Minibinder design against a Pseudomonas Arm DNA-binding domain

The target is an Arm DNA-binding domain-containing protein from Pseudomonas, possibly one domain of the full protein. The site is a surface of strands with adjoining loops and a piece of helix, rich in aromatic and basic side chains.

Target sequence: MANITDKAMKAKPGQTHKWMSEVAIWGHGSLLARITPSGDRLFYFQYTNETGKRYALPIGTYGAGDDSATMTLSDARQRAMELASLHKTGIKNIREHLESKETARIAARNAELARLDAERATAETS

Starting binder, 83 residues: SKELEEAEKLILEAKNQDELIEVMKYLAKKGLSDLPIVSFDPDNDTVFFWNFDENQWKEIDDSDDFDEFMKFFKKYVEREAKQ

This is the structural model for those sequences.
Amino acid sequence: MANITDKAMKAKPGQTHKWMSEVAIWGHGSLLARITPSGDRLFYFQYTNETGKRYALPIGTYGAGDDSATMTLSDARQRAMELASLHKTGIKNIREHLESKETARIAARNAELARLDAERATAETS
Amino acid sequence: SKELEEAEKLILEAKNQDELIEVMKYLAKKGLSDLPIVSFDPDNDTVFFWNFDENQWKEIDDSDDFDEFMKFFKKYVEREAKQ
Repeated sequence: MANITDKAMKAKPGQTHKWMSEVAIWGHGSLLARITPSGDRLFYFQYTNETGKRYALPIGTYGAGDDSATMTLSDARQRAMELASLHKTGIKNIREHLESKETARIAARNAELARLDAERATAETS
Repeated sequence: SKELEEAEKLILEAKNQDELIEVMKYLAKKGLSDLPIVSFDPDNDTVFFWNFDENQWKEIDDSDDFDEFMKFFKKYVEREAKQ
């Protein structure tokens, strides 16, 4: 059941935090949204880790989705579904998985840059 | 403020998860449950805290979670007092 709407996400901030949720995949995660009193509109992915602990992982900020700083409600739903699908395949520690994947990406990029620098240095000493 | 300082004191005096939940229920009635690193879900009587080591919100589910929260919250209050 979808409980989050663009109308709800655009609501005027109140004096307290407003939390909203909708299931992405039953048993494997939910999309959460939060409107802070200061007017921030934030998305999270809620999941249960392998040890049974519940978490809400930040996934982005609500907006028009026309730059890297914001995501639409449709973008947030797609991301929550993606993460819930990973959870369903057995990857229960979502944050650790994403962190490990990012670390590997950075390492691969650095290795490629080092390789290109070595090729440049060799060509220049001719 | 005086009200924020009182809320922080009540949270610091909680000795376990059950006492913390009762404090958060009281603070919610006073309009003071809206704190920077702790959040209360009254529908499920559940406390979440911002885990600075993991950079995500985490549920207080057992005594280890409670101890971890109090470690972060004590540091937070100490830094605010030095401002």

All structures here are predicted, and each reported effect comes from a computed assessment of the interface, not from measurement.

At the start, the binder's third strand pairs with the target's backbone, W57 with target A56 and E59 with target R54. Acidic binder residues form salt bridges with target K53, R54 and R95, while binder S39, on the first strand, hydrogen-bonds to target W19. Each mutant is made from the running best and compared with it.

1. S33→D + Q56→A + D67→K. The modelled interface deteriorates sharply, and no reliable pose emerges. Binder Q56 had hydrogen-bonded to target Y47 and packed against Y55, L57 and R95, while S33 and D67 had no steady contacts. The cause cannot be pinned on any one replacement.

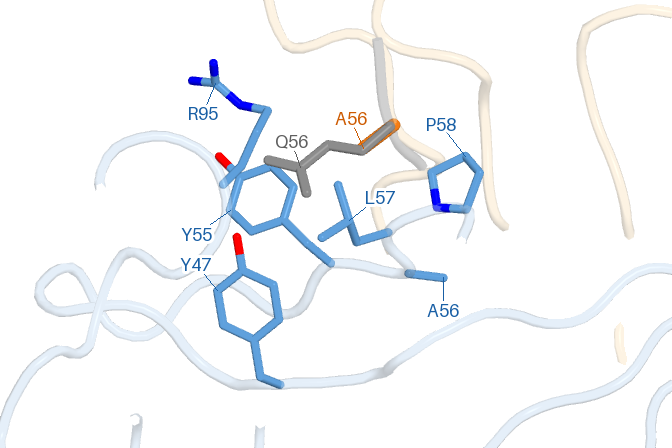
Q56→A near target Y47, Y55, L57 and R95, with the old side chain gray, the new one orange and target residues blue. Here and below, any dashes link polar atoms that lie close in one sampled model; the text goes by what most predictions agree on, which may be fewer bonds.

2. F40→Y + Q56→A + K58→Q. This mutant comes out ahead in the prediction and becomes the running best. Binder A56 still packs against target Y55 and L57, Q58 lies on Y55 as the lysine did, and Y40 grazes T16 and H17. Removing a positive charge may suit this basic surface, though no replacement is isolated. Alanine at 56 is evidently tolerated here, which casts suspicion on the other replacements in mutant 1.

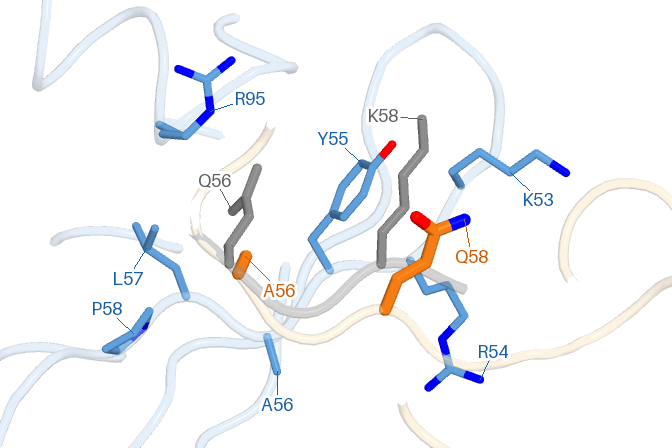
Q56→A and K58→Q beside the target stretch from K53 to P58, and R95.

3. F48→I. The predicted effect is negative. Binder F48, on the second strand, packs against target W19, whereas isoleucine makes no steady contact, and binder S39 stops packing there too. The shorter, branched side chain probably cannot reach the tryptophan as the ring does.

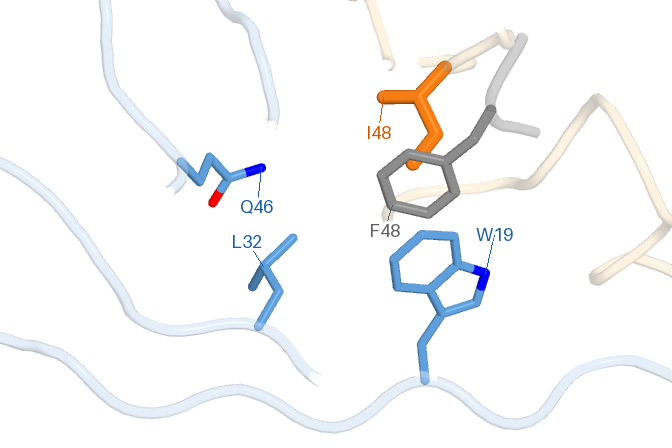
F48→I with target W19, L32 and Q46.

4. D34→E + V38→A. The pair is predicted to destabilize the complex. The longer E34 keeps its loop against target P37 and adds hydrogen bonds to target S38. However, alanine gives up the valine's light touch on target H17, and binder W57 loses its hydrogen bond to target Y44. Either replacement could be responsible.

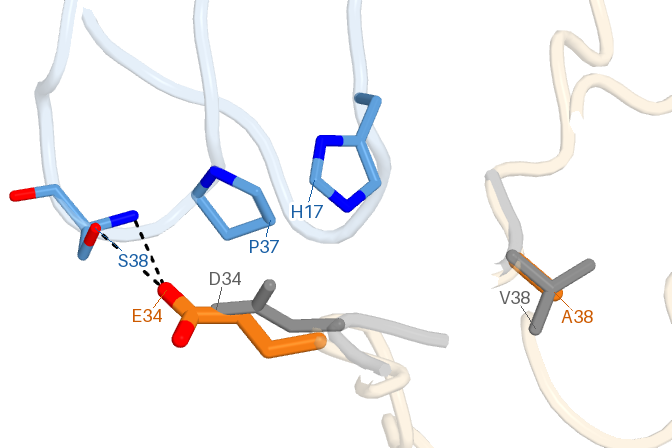
D34→E and V38→A near target H17, P37 and S38.

5. S33→L. The prediction is essentially unchanged, so the running best stays. This binder loop position trades a hydrogen bond to the backbone of target Q15 for packing on T16, which binder P42 no longer contacts. The gains and losses seem to cancel.

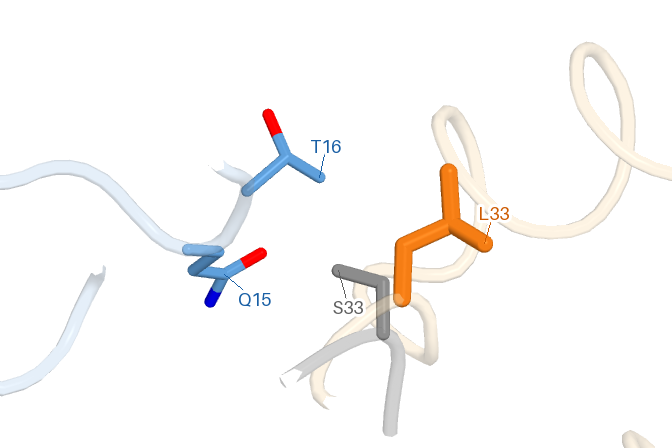
S33→L beside target Q15 and T16.

6. W50→E + E59→W. By the model, this mutant is much less likely to bind, and it has no dependable pose. Binder W50 had packed against target P58, and E59 had formed a salt bridge with target R54. Putting charge at a nonpolar contact and bulk at a polar one could each do harm.

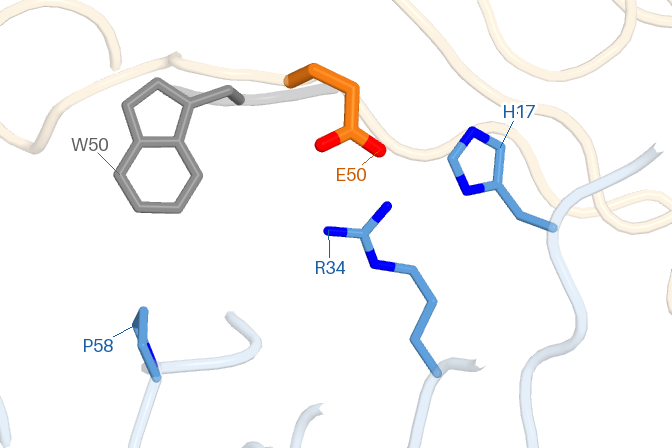
W50→E, overlaid on the earlier design's pose, with target H17, R34 and P58.

7. S39→K. The predicted effect is strongly negative, leaving the binder's placement uncertain. Binder S39 sits against target H17 and W19 and hydrogen-bonds to the latter. Lysine is probably too long for this space, and it would bring a positive charge near target R34.

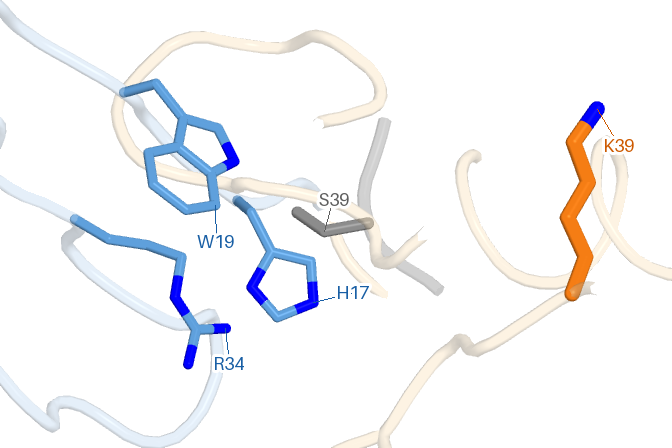
S39→K, overlaid on the earlier design's pose, with target H17, W19 and R34.

8. D34→H + D43→E + A56→E. The mutant falls far behind in the prediction. Binder E56 hydrogen-bonds to target Y47 and forms a salt bridge with R95, and H34 keeps the packing on target P37. Meanwhile, E43 loses the aspartate's salt bridge to target K18. Whichever replacement is at fault, the attractive new contacts at 56 do not compensate.

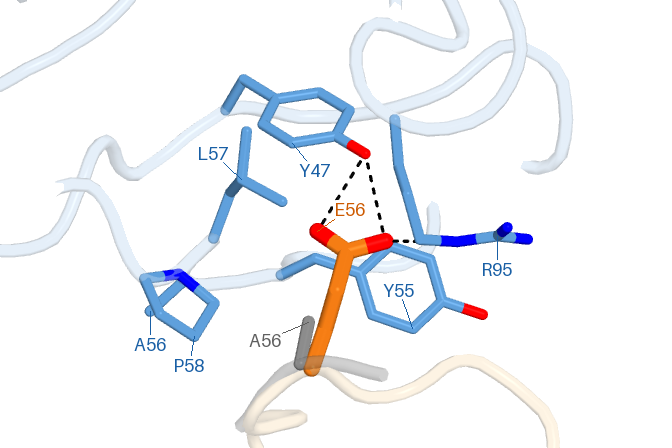
A56→E among target Y47, Y55, L57 and R95.

9. Y40→T. The modelled interface improves, and T40 is carried forward. Both side chains only brush target T16 and H17, but elsewhere binder A28 now packs on target Q15, S39 hydrogen-bonds to target H17, and D34 to target S38. The salt bridge from binder D43 to target K18 is lost. Threonine favors strands, so it may act indirectly by settling the binder's first strand.

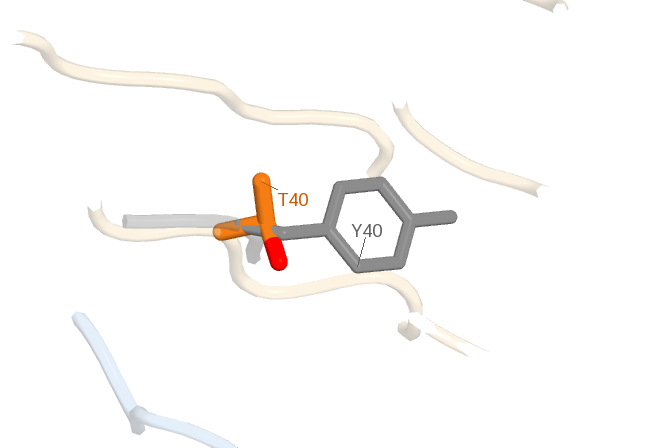
Y40→T, with no target residue close enough to be drawn.

10. V38→H. This replacement is predicted to destabilize the complex severely. Binder V38 has no steady contact in the running best, while histidine packs against target H17 and hydrogen-bonds to it. In exchange, binder D34 loses its own bond to H17, and A28 and S33 lose contact with target Q15. The ring may disturb how this target loop is seated.

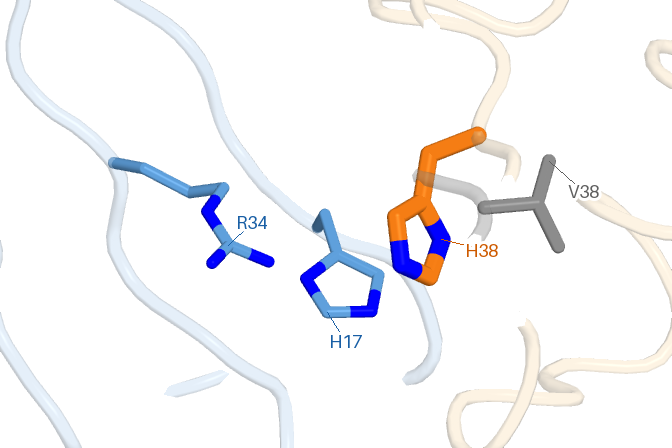
V38→H near target H17 and R34.

11. S33→Y + N44→E + D61→R. The predicted effect is large and negative, with no convincing pose. Binder S33 had bonded to the backbone of target Q15, N44 had grazed target K18 and W19, and D61 had paired with target R54. Arginine facing arginine is a plausible cause, but it is not tested alone.

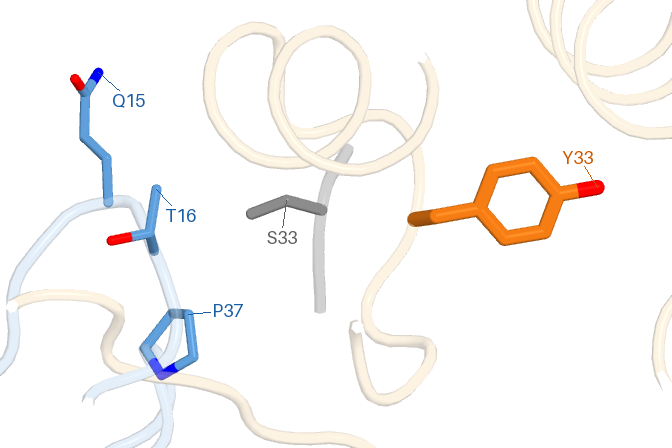
S33→Y, overlaid on the earlier design's pose, with target Q15, T16 and P37.

12. S39→M + F48→Y. The modelled interface deteriorates greatly. Methionine packs on target W19 and R34 but cannot reproduce the serine's hydrogen bonds to H17 and W19. Binder Y48 stays on W19 and bonds to target Q46, yet no longer packs on L32. The result fits a need for serine at 39, although the tyrosine may contribute.

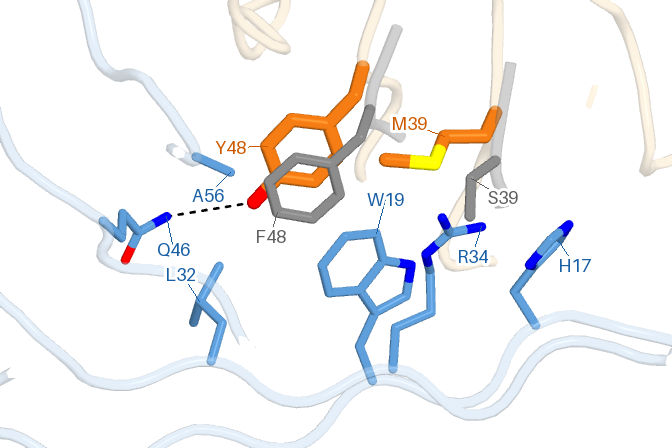
S39→M and F48→Y with target H17, W19, L32, R34 and Q46.

13. E59→Q. The replacement is predicted to stabilize the complex and joins the running best. Binder Q59 keeps the hydrogen bond to target Q46 and the backbone pairing with target R54. In place of the salt bridge, it hydrogen-bonds to R54 and packs along it, while binder D41 gains a salt bridge to target K18. Shape and hydrogen bonding appear to matter more than charge here.

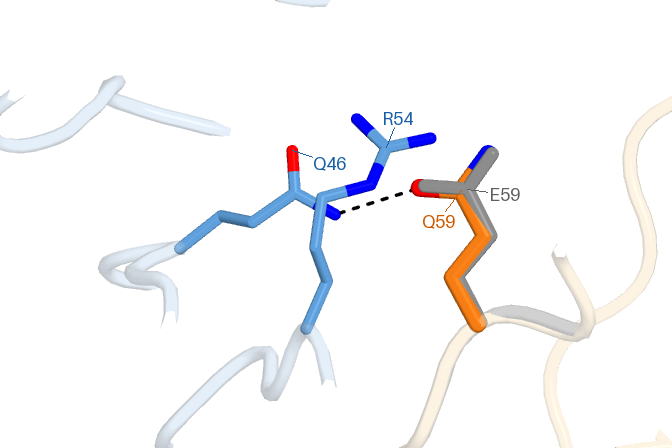
E59→Q with target Q46 and R54.

14. L35→F + A56→V. By the model, this mutant is more likely to bind, and both replacements are kept. Binder V56 packs against target Y55 and L57 as alanine did, plausibly filling more space while favoring the strand. F35 makes no steady contact, where leucine had grazed target H17. Binder S39 gains packing on target R34, while D34 loses contact with target H17 and P37. The credit cannot be divided between the two.

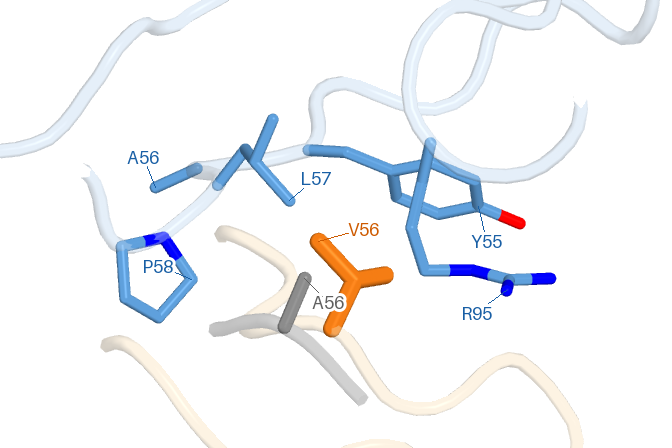
A56→V near target Y55, L57, P58 and R95.

15. A28→G + S39→I + D41→Q. These come out far behind in the prediction. Glycine loses the packing on target Q15 and may weaken the binder's second helix. Isoleucine packs on target W19 and R34 but lacks the serine's hydrogen bonds to them and to H17. Binder Q41 only packs on W19, giving up the aspartate's bond to its backbone and contacts with H17 and K18. Any of these losses could matter.

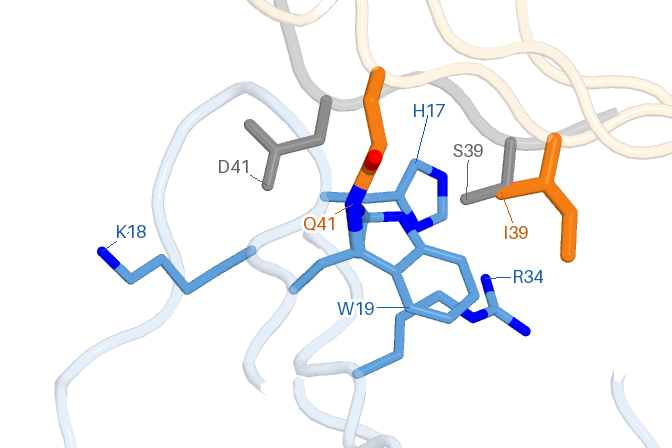
S39→I and D41→Q with target H17, K18, W19 and R34.

16. T40→N. The predicted effect is strongly negative. Like threonine, asparagine hardly reaches target T16 and H17, so direct contacts do not explain it. Binder A28 loses target Q15, and S39 loses its bond to target H17. Asparagine is a poorer strand former than threonine or tyrosine, which again suggests a structural role.

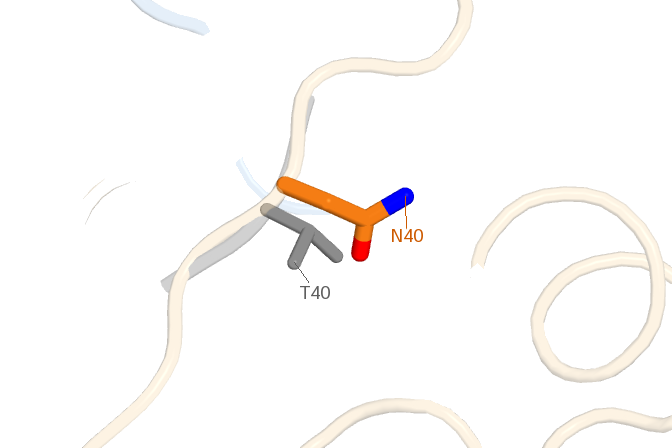
T40→N, with no target residue near enough to be shown.

17. Q59→Y. The modelled interface deteriorates by a wide margin. Tyrosine retains the backbone pairing with target R54 and packs on Q46, R54 and Y55, but the side-chain hydrogen bonds to Q46 and R54 disappear. A bulky ring seems a poor substitute for the flexible amide.

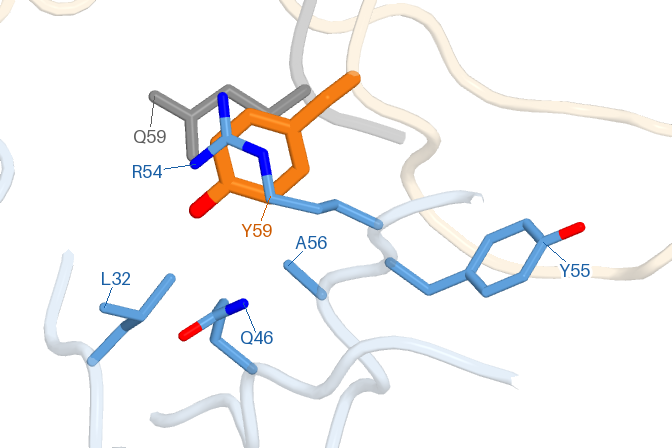
Q59→Y with target L32, Q46, R54, Y55 and A56.

The overall best is mutant 14, which carries L35→F + F40→T + Q56→V + K58→Q + E59→Q relative to the start. It comes out far ahead of the starting design in the prediction, with a confidently modelled interface.

Final binder: SKELEEAEKLILEAKNQDELIEVMKYLAKKGLSDFPIVSTDPDNDTVFFWNFDENVWQQIDDSDDFDEFMKFFKKYVEREAKQ

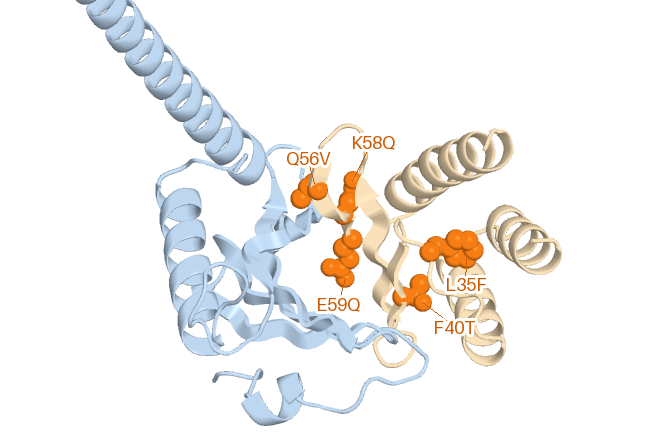
The final complex, with the target pale blue, the binder pale orange and side chains that differ from the start as orange spheres.

The predictions favor a binder strand paired with the target's backbone at R54 and A56. Along it, the best design has a compact nonpolar valine at 56 against target Y55 and L57, and neutral glutamines at 58 and 59, the latter bonding to target Q46 and R54. Binder W57, never varied, packs on target Y44, A56 and P58. Binder D61 and D65 supply acidic partners for target R54 and K53.

Around target W19, the predictions favor a small hydrogen-bonding serine at binder position 39 and phenylalanine at 48, supported by D41. Threonine is preferred at 40, probably for the strand's sake, while 33 accepts serine or leucine.

The single replacements to avoid, by the model, are histidine at 38, lysine at 39, asparagine at 40, isoleucine at 48 and tyrosine at 59. Combined mutants also argue, less firmly, against other large residues at 39 and positive charge at 61. A new contact is a poor guide when it comes at the cost of existing ones.